The binder, a nanobody, covers a largely helical surface on the DH domain of human Rho guanine nucleotide exchange factor 15, where nonpolar side chains lie among polar and charged ones.

Target sequence: RMQESLFEVVTSEASYLRSLRLLTDTFVLSQALRDTLTPRDHHTLFSNVQRVQGVSERFLATLLSRVRSSPHISDLCDVVHAHAVGPFSVYVDYVRNQQYQEETYSRLMDTNVRFSAELRRLQSLPKCERLPLPSFLLLPFQRITRLRMLLQNILRQTEEGSSRQENAQKALGAVSKIIERCSAE

Starting binder sequence: QVQLVESGGGMVQPGGSLRLSCAASGFTFSKYSMSWVRRAPGKGPEWVSYILRNGDFSLYADSVKGRFTISRDNAKNTLYLQMNSLKPEDTALYYCARGLKLSPGKDYWGQGTQVTVSS

In silico complex, binder last:
Amino acid sequence: RMQESLFEVVTSEASYLRSLRLLTDTFVLSQALRDTLTPRDHHTLFSNVQRVQGVSERFLATLLSRVRSSPHISDLCDVVHAHAVGPFSVYVDYVRNQQYQEETYSRLMDTNVRFSAELRRLQSLPKCERLPLPSFLLLPFQRITRLRMLLQNILRQTEEGSSRQENAQKALGAVSKIIERCSAE
Amino acid sequence: QVQLVESGGGMVQPGGSLRLSCAASGFTFSKYSMSWVRRAPGKGPEWVSYILRNGDFSLYADSVKGRFTISRDNAKNTLYLQMNSLKPEDTALYYCARGLKLSPGKDYWGQGTQVTVSS
Repeated sequence: RMQESLFEVVTSEASYLRSLRLLTDTFVLSQALRDTLTPRDHHTLFSNVQRVQGVSERFLATLLSRVRSSPHISDLCDVVHAHAVGPFSVYVDYVRNQQYQEETYSRLMDTNVRFSAELRRLQSLPKCERLPLPSFLLLPFQRITRLRMLLQNILRQTEEGSSRQENAQKALGAVSKIIERCSAE
Repeated sequence: QVQLVESGGGMVQPGGSLRLSCAASGFTFSKYSMSWVRRAPGKGPEWVSYILRNGDFSLYADSVKGRFTISRDNAKNTLYLQMNSLKPEDTALYYCARGLKLSPGKDYWGQGTQVTVSS
């Protein structure tokens, strides 16, 4: 059903943002964890994730504004397209740096006893639900690929020749280009 | 020198199963996460699955979730992909890769193993 597919874009973004906020509030902004790291290692480990969070916040705000303005969602793909051609460029930077995040994480766990001890303490907090830091660091990659899948699903349900079909095609094309740029080196 | 050698591909009917293996050498396998990526005929690469270095977290593309299982045996330096309920759209050349990779690159890729799903 079209309405469920459109609403899933909104609800999945909200869930993703909640997880991003948990990552930033628990790990990125922890002074205790930062005190175990050089500024360079802290920067490499977390990359531009706070900028990604800001983009998600603005994207969700726009989606929610559209949903509140009508009891029936007419379309959201124009909002997705607008963000994919501009603000979503932060995902390209984040995903291209994922290998450096992983390498830094692995080195720190092997060589920095203070870091690994503090990280284990933070990961044991109930709000983290026993998930390790790398699973949170993968969230932006997971989000952009899921968003492409959601857009493909919306496009299949559009009427041929409609404005909804055009908007879905543009949004899918723009998000697909973001994903292609993530793969380019 | 990093070497990754995929095996276990073949032809199966829809609904069938295959288990792919990736033998790793030239690096400390247990220190790295691993991915599976596939390339269907005439299409670009598609990331399939990812597993952390100790195997305690795995991630899947939505197109394969519930059907594929990634695993690893760090004692044998081997990565696996169990593929169940195979569909014609799973037909592709499957590669393993070190780390999170979305497409083949200069380093850290094998030659691939062909999976063909047809009746």

Residues are numbered sequentially along each chain, with no antibody numbering scheme. All structures and binding effects described here are computed predictions, not experimental measurements.

## Candidate 1: S33G

Predicted engagement of the target by the S33G variant persists essentially unchanged. In CDR1, S33 hydrogen-bonds to target E102, and glycine does so through its backbone, which suggests that the hydroxyl is dispensable. The starting design remains the current lead.

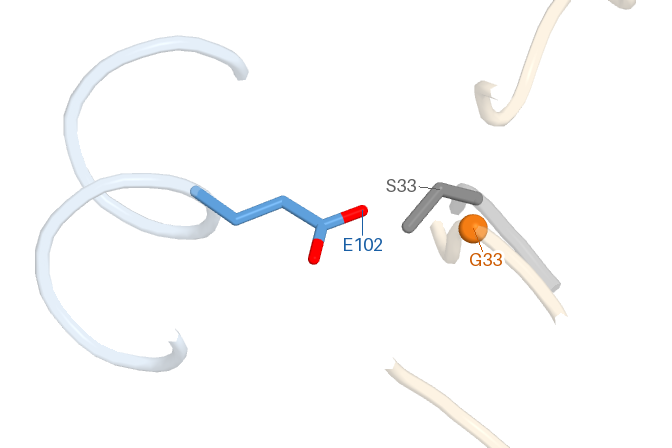
S33G beside target E102, with the old side chain gray, the new one orange and target residues blue. Only one of the repeated predictions is pictured each time, with dashes for its possible hydrogen bonds; only those that persist from model to model count as bonds in the text.

## Candidate 2: S103A

The modelled affinity of S103A, set against the current lead, comes out ahead. S103 in CDR3 only grazes target S183, whereas alanine forms a backbone hydrogen bond to it. The pose shifts, bringing binder L102 against target I179 while salt bridges to target D110 are lost. The smaller side chain may let the loop settle closer. S103A is carried forward.

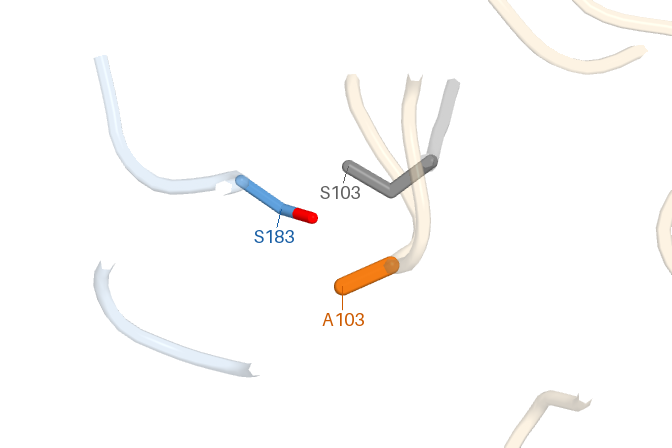
S103A with target S183.

## Candidate 3: L102M

The L102M mutation hurts predicted binding and is dropped. This CDR3 leucine rests against target F141, T145 and I179. Methionine keeps F141 and I179 but leaves T145, and binder F57 loses target P132 and P134. A flexible, unbranched chain may seat the binder less well.

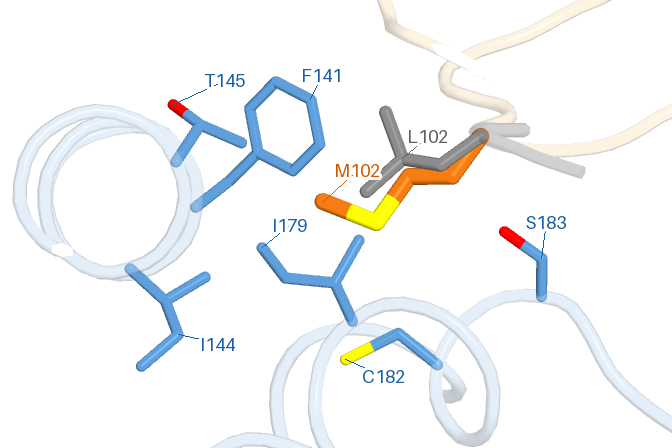
L102M among target F141, T145, I179 and S183.

## Candidate 4: L52Y

Were the binder to take on L52Y, the expected result would be little change in binding. In CDR2, leucine lies against target E102 and P134, while tyrosine meets target Y105 and hydrogen-bonds to target S106. The exchange appears roughly even, and L52 stays.

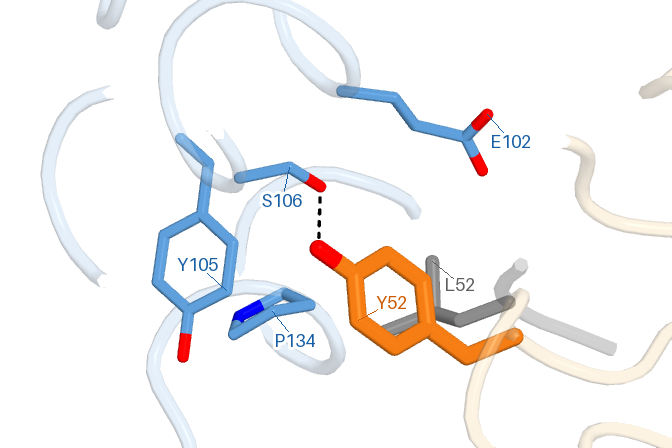
L52Y with target E102, Y105, S106 and P134.

## Candidate 5: L102T

When L102T is introduced into the current lead, computed binding holds steady. Threonine retains target F141, gives up target T145 and I179, and adds a side-chain hydrogen bond to target S183. That polar contact may offset the lost packing. The lead keeps leucine.

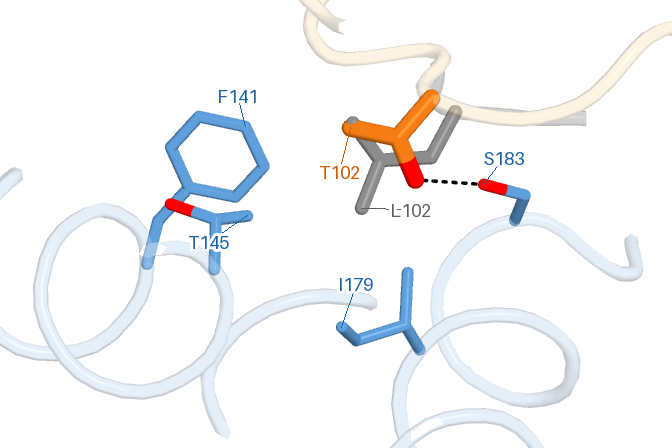
L102T with target F141, T145, I179 and S183.

## Candidate 6: F57H

If F57H is made, binding is predicted to be poorer. F57 in CDR2 spreads across target P132, P134, S135 and L138. In a shifted pose, histidine keeps only P132 and a hydrogen bond to S135. Its polar ring probably covers this largely nonpolar patch less well, and it is not adopted.

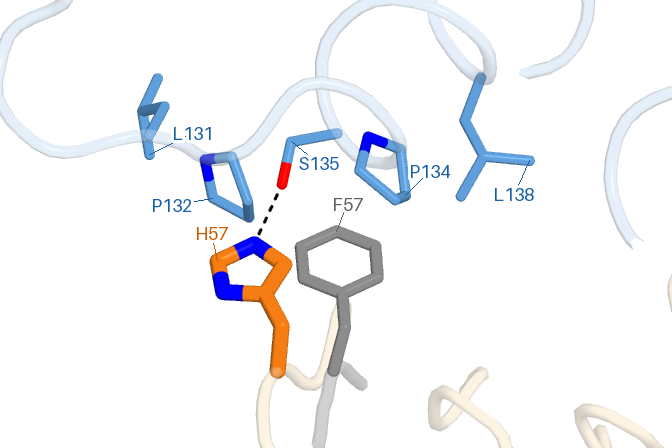
F57H beside target P132, P134, S135 and L138.

## Candidate 7: F57K

Modelled engagement of the target by the F57K variant wanes sharply. The binder can no longer be placed reliably, so no lysine contacts can be assigned. A charged chain is plausibly a poor substitute for a ring lying on the target's prolines and leucine. F57 stays.

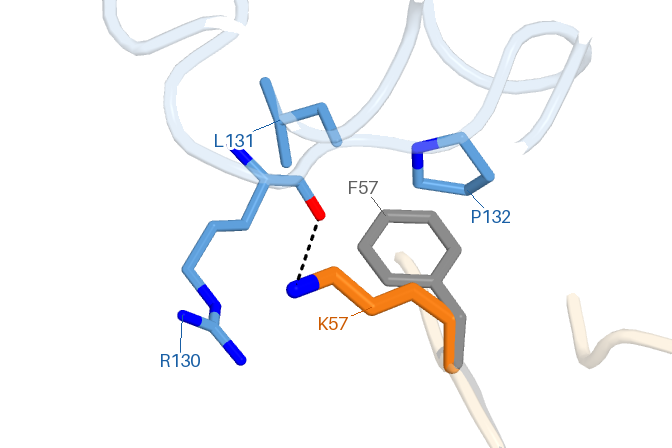
F57K near target R130, L131 and P132, with the old binder laid onto the new pose.

## Candidate 8: L59H

The predicted affinity of L59H comes out behind that of the current lead. Framework L59 touches target L138 and Q142; histidine keeps both and adds a hydrogen bond to Q142. These contacts do not explain the decline, though binder L102 also loses its backbone bond to target S183. The mutation is set aside.

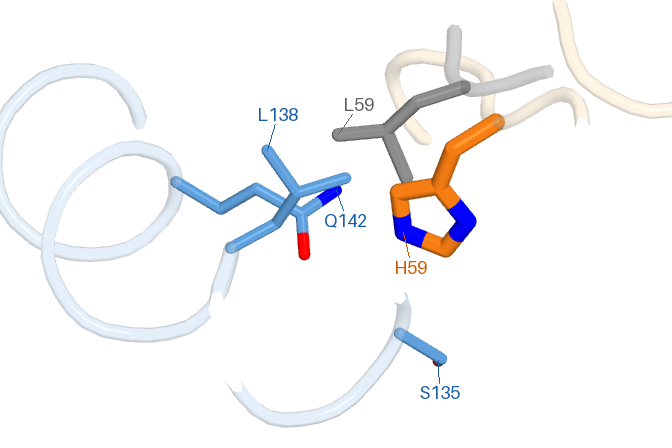
L59H with target S135, L138 and Q142.

## Candidate 9: L59N

The L59N mutation is neutral for computed binding. Asparagine still meets target L138 but releases target Q142, which instead bonds to the backbone of binder Y60. The position may accept a compact polar group more readily than a ring. The lead is unchanged.

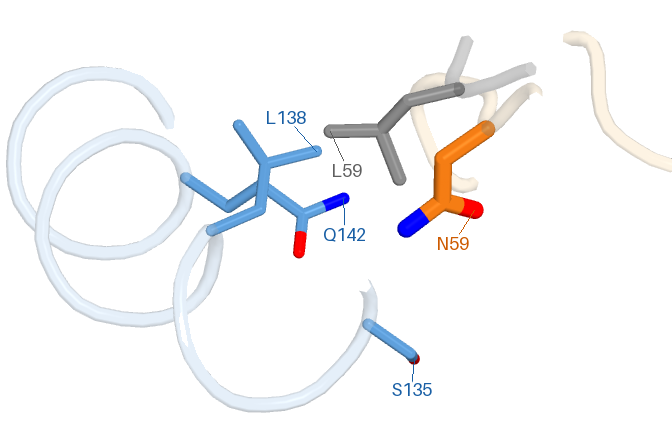
L59N beside target S135, L138 and Q142.

## Candidate 10: S33H

Were the binder to take on S33H, the predicted result would be weaker binding. Histidine presses against target E102 in place of serine's hydrogen bond. The pose shifts, and binder F57 comes away from target P134 and L138. Since glycine is tolerated, bulk is the likely difficulty. S33 stays.

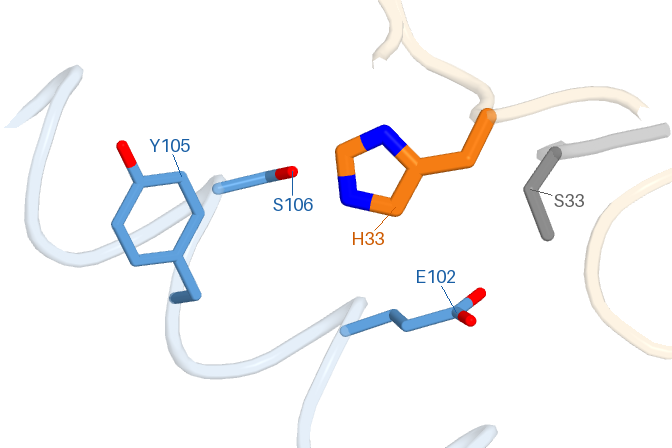
S33H with target E102, Y105 and S106.

## Candidate 11: K101N

When K101N is introduced, modelled binding holds steady. K101 in CDR3 forms a salt bridge with target E185, while asparagine finds no lasting partner. In the shifted pose, binder K31 pairs with target D110, perhaps compensating. The mutation is not kept.

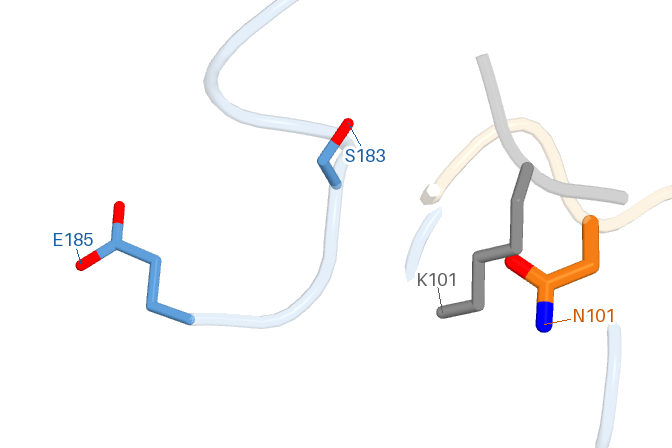
K101N near target S183 and E185.

## Candidate 12: N54K

If N54K is made, binding is expected to be better. N54 in CDR2 has no stable contact with the target, but the longer, positively charged lysine reaches target D110. This salt bridge probably accounts for the gain, alongside a new hydrogen bond from binder Y50 to target Q98. The current lead becomes N54K+S103A.

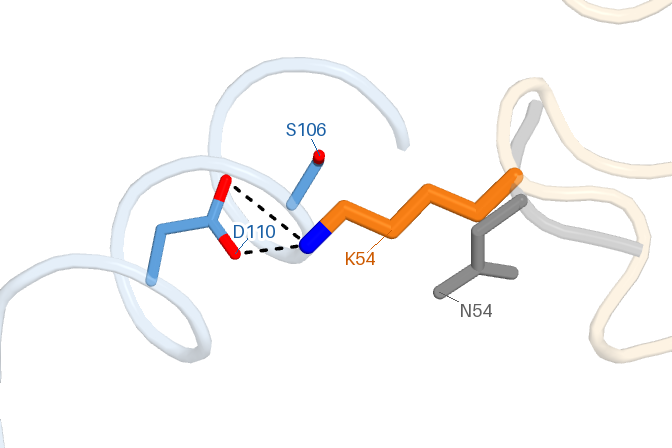
N54K with target S106 and D110.

## Candidate 13: L102I

Predicted engagement of the target by the L102I variant intensifies. In this background both isomers lie against target F141 and I179, and isoleucine adds a backbone hydrogen bond to target S183. Branching nearer the backbone may steady the loop while preserving nonpolar bulk that threonine lacks. L102I joins the lead.

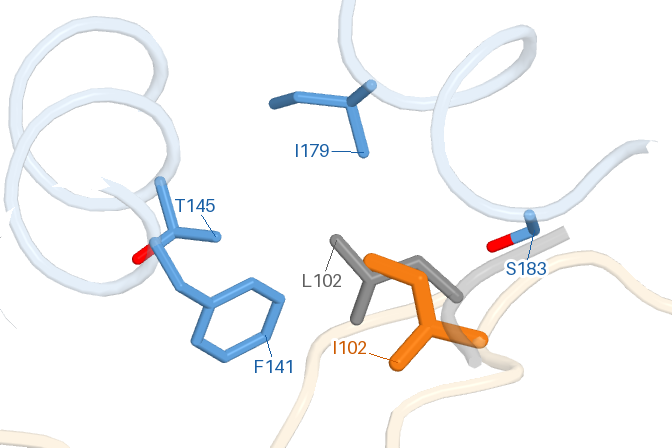
L102I among target F141, T145, I179 and S183.

## Candidate 14: S33G

The computed affinity of S33G, set against this later lead, comes out even. Serine and glycine now both merely brush target E102, so there is apparently little to lose, and binder Y50 picks up a hydrogen bond to that glutamate. Serine is retained.

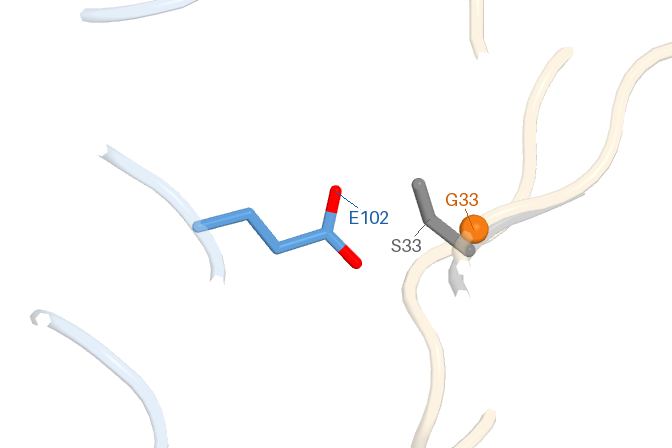
S33G beside target E102.

## Candidate 15: K54I

The K54I mutation greatly hurts predicted binding. Isoleucine cannot replace the salt bridge to target D110 and makes no persistent contact of its own. Binder K101 also loses its pairing with target E185, which may deepen the effect. K54 stays.

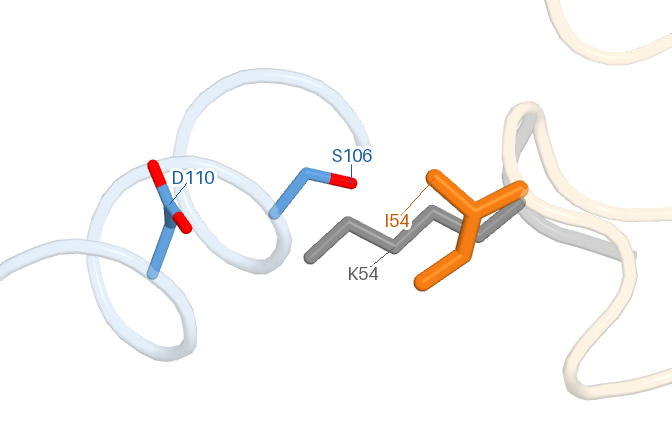
K54I with target S106 and D110.

## Candidate 16: Y32N

Were the binder to take on Y32N, the modelled result would be an improvement in binding. Neither residue at this CDR1 position holds a contact with the target, so the effect is presumably indirect. Binder R53 gains packing and a backbone hydrogen bond with target E102, and binder Y50 regains its bond to target Q98. Y32N is kept.

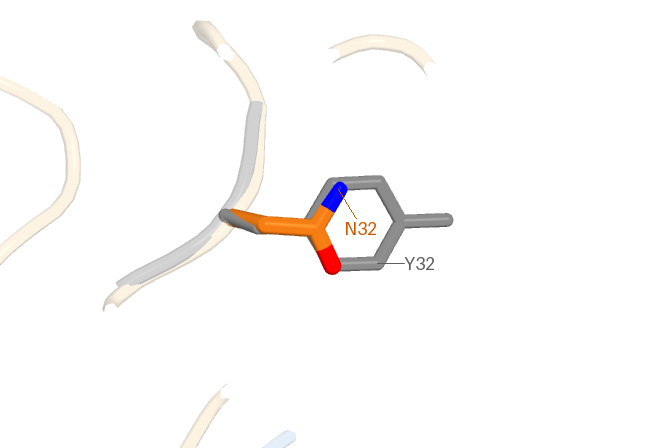
Y32N, with no target residue close enough to be drawn.

## The resulting design and its interface

The best design overall is Y32N+N54K+L102I+S103A. It is predicted to bind far better than the start, and its interface is modelled with confidence.

Final binder sequence: QVQLVESGGGMVQPGGSLRLSCAASGFTFSKNSMSWVRRAPGKGPEWVSYILRKGDFSLYADSVKGRFTISRDNAKNTLYLQMNSLKPEDTALYYCARGLKIAPGKDYWGQGTQVTVSS

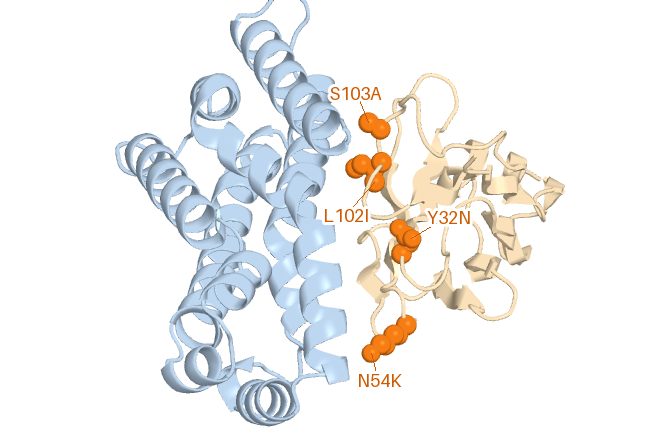
The whole final complex, with the target pale blue, the binder pale orange and side chains that differ from the start as orange spheres.

The predictions favor a binder that covers the target's nonpolar patches and pairs a charge beside them. In CDR2, this means phenylalanine at 57 over target P132, P134 and L138, and lysine at 54 facing target D110. In CDR3, it means a branched nonpolar residue at 102, preferably isoleucine, against target F141 and I179, followed by a small alanine at 103, with both backbones bonding to target S183. Binder W47, Y50, R53 and L100 also carry the interface, although they are not varied here.

In CDR1, the predictions favor a small residue at 33 and asparagine over tyrosine at 32. Elsewhere on the binder they tolerate tyrosine at 52, threonine at 102 and asparagine at 59 or 101. They disfavor histidine at 33, 57 or 59 and methionine at 102, and most strongly lysine at 57 or isoleucine at 54.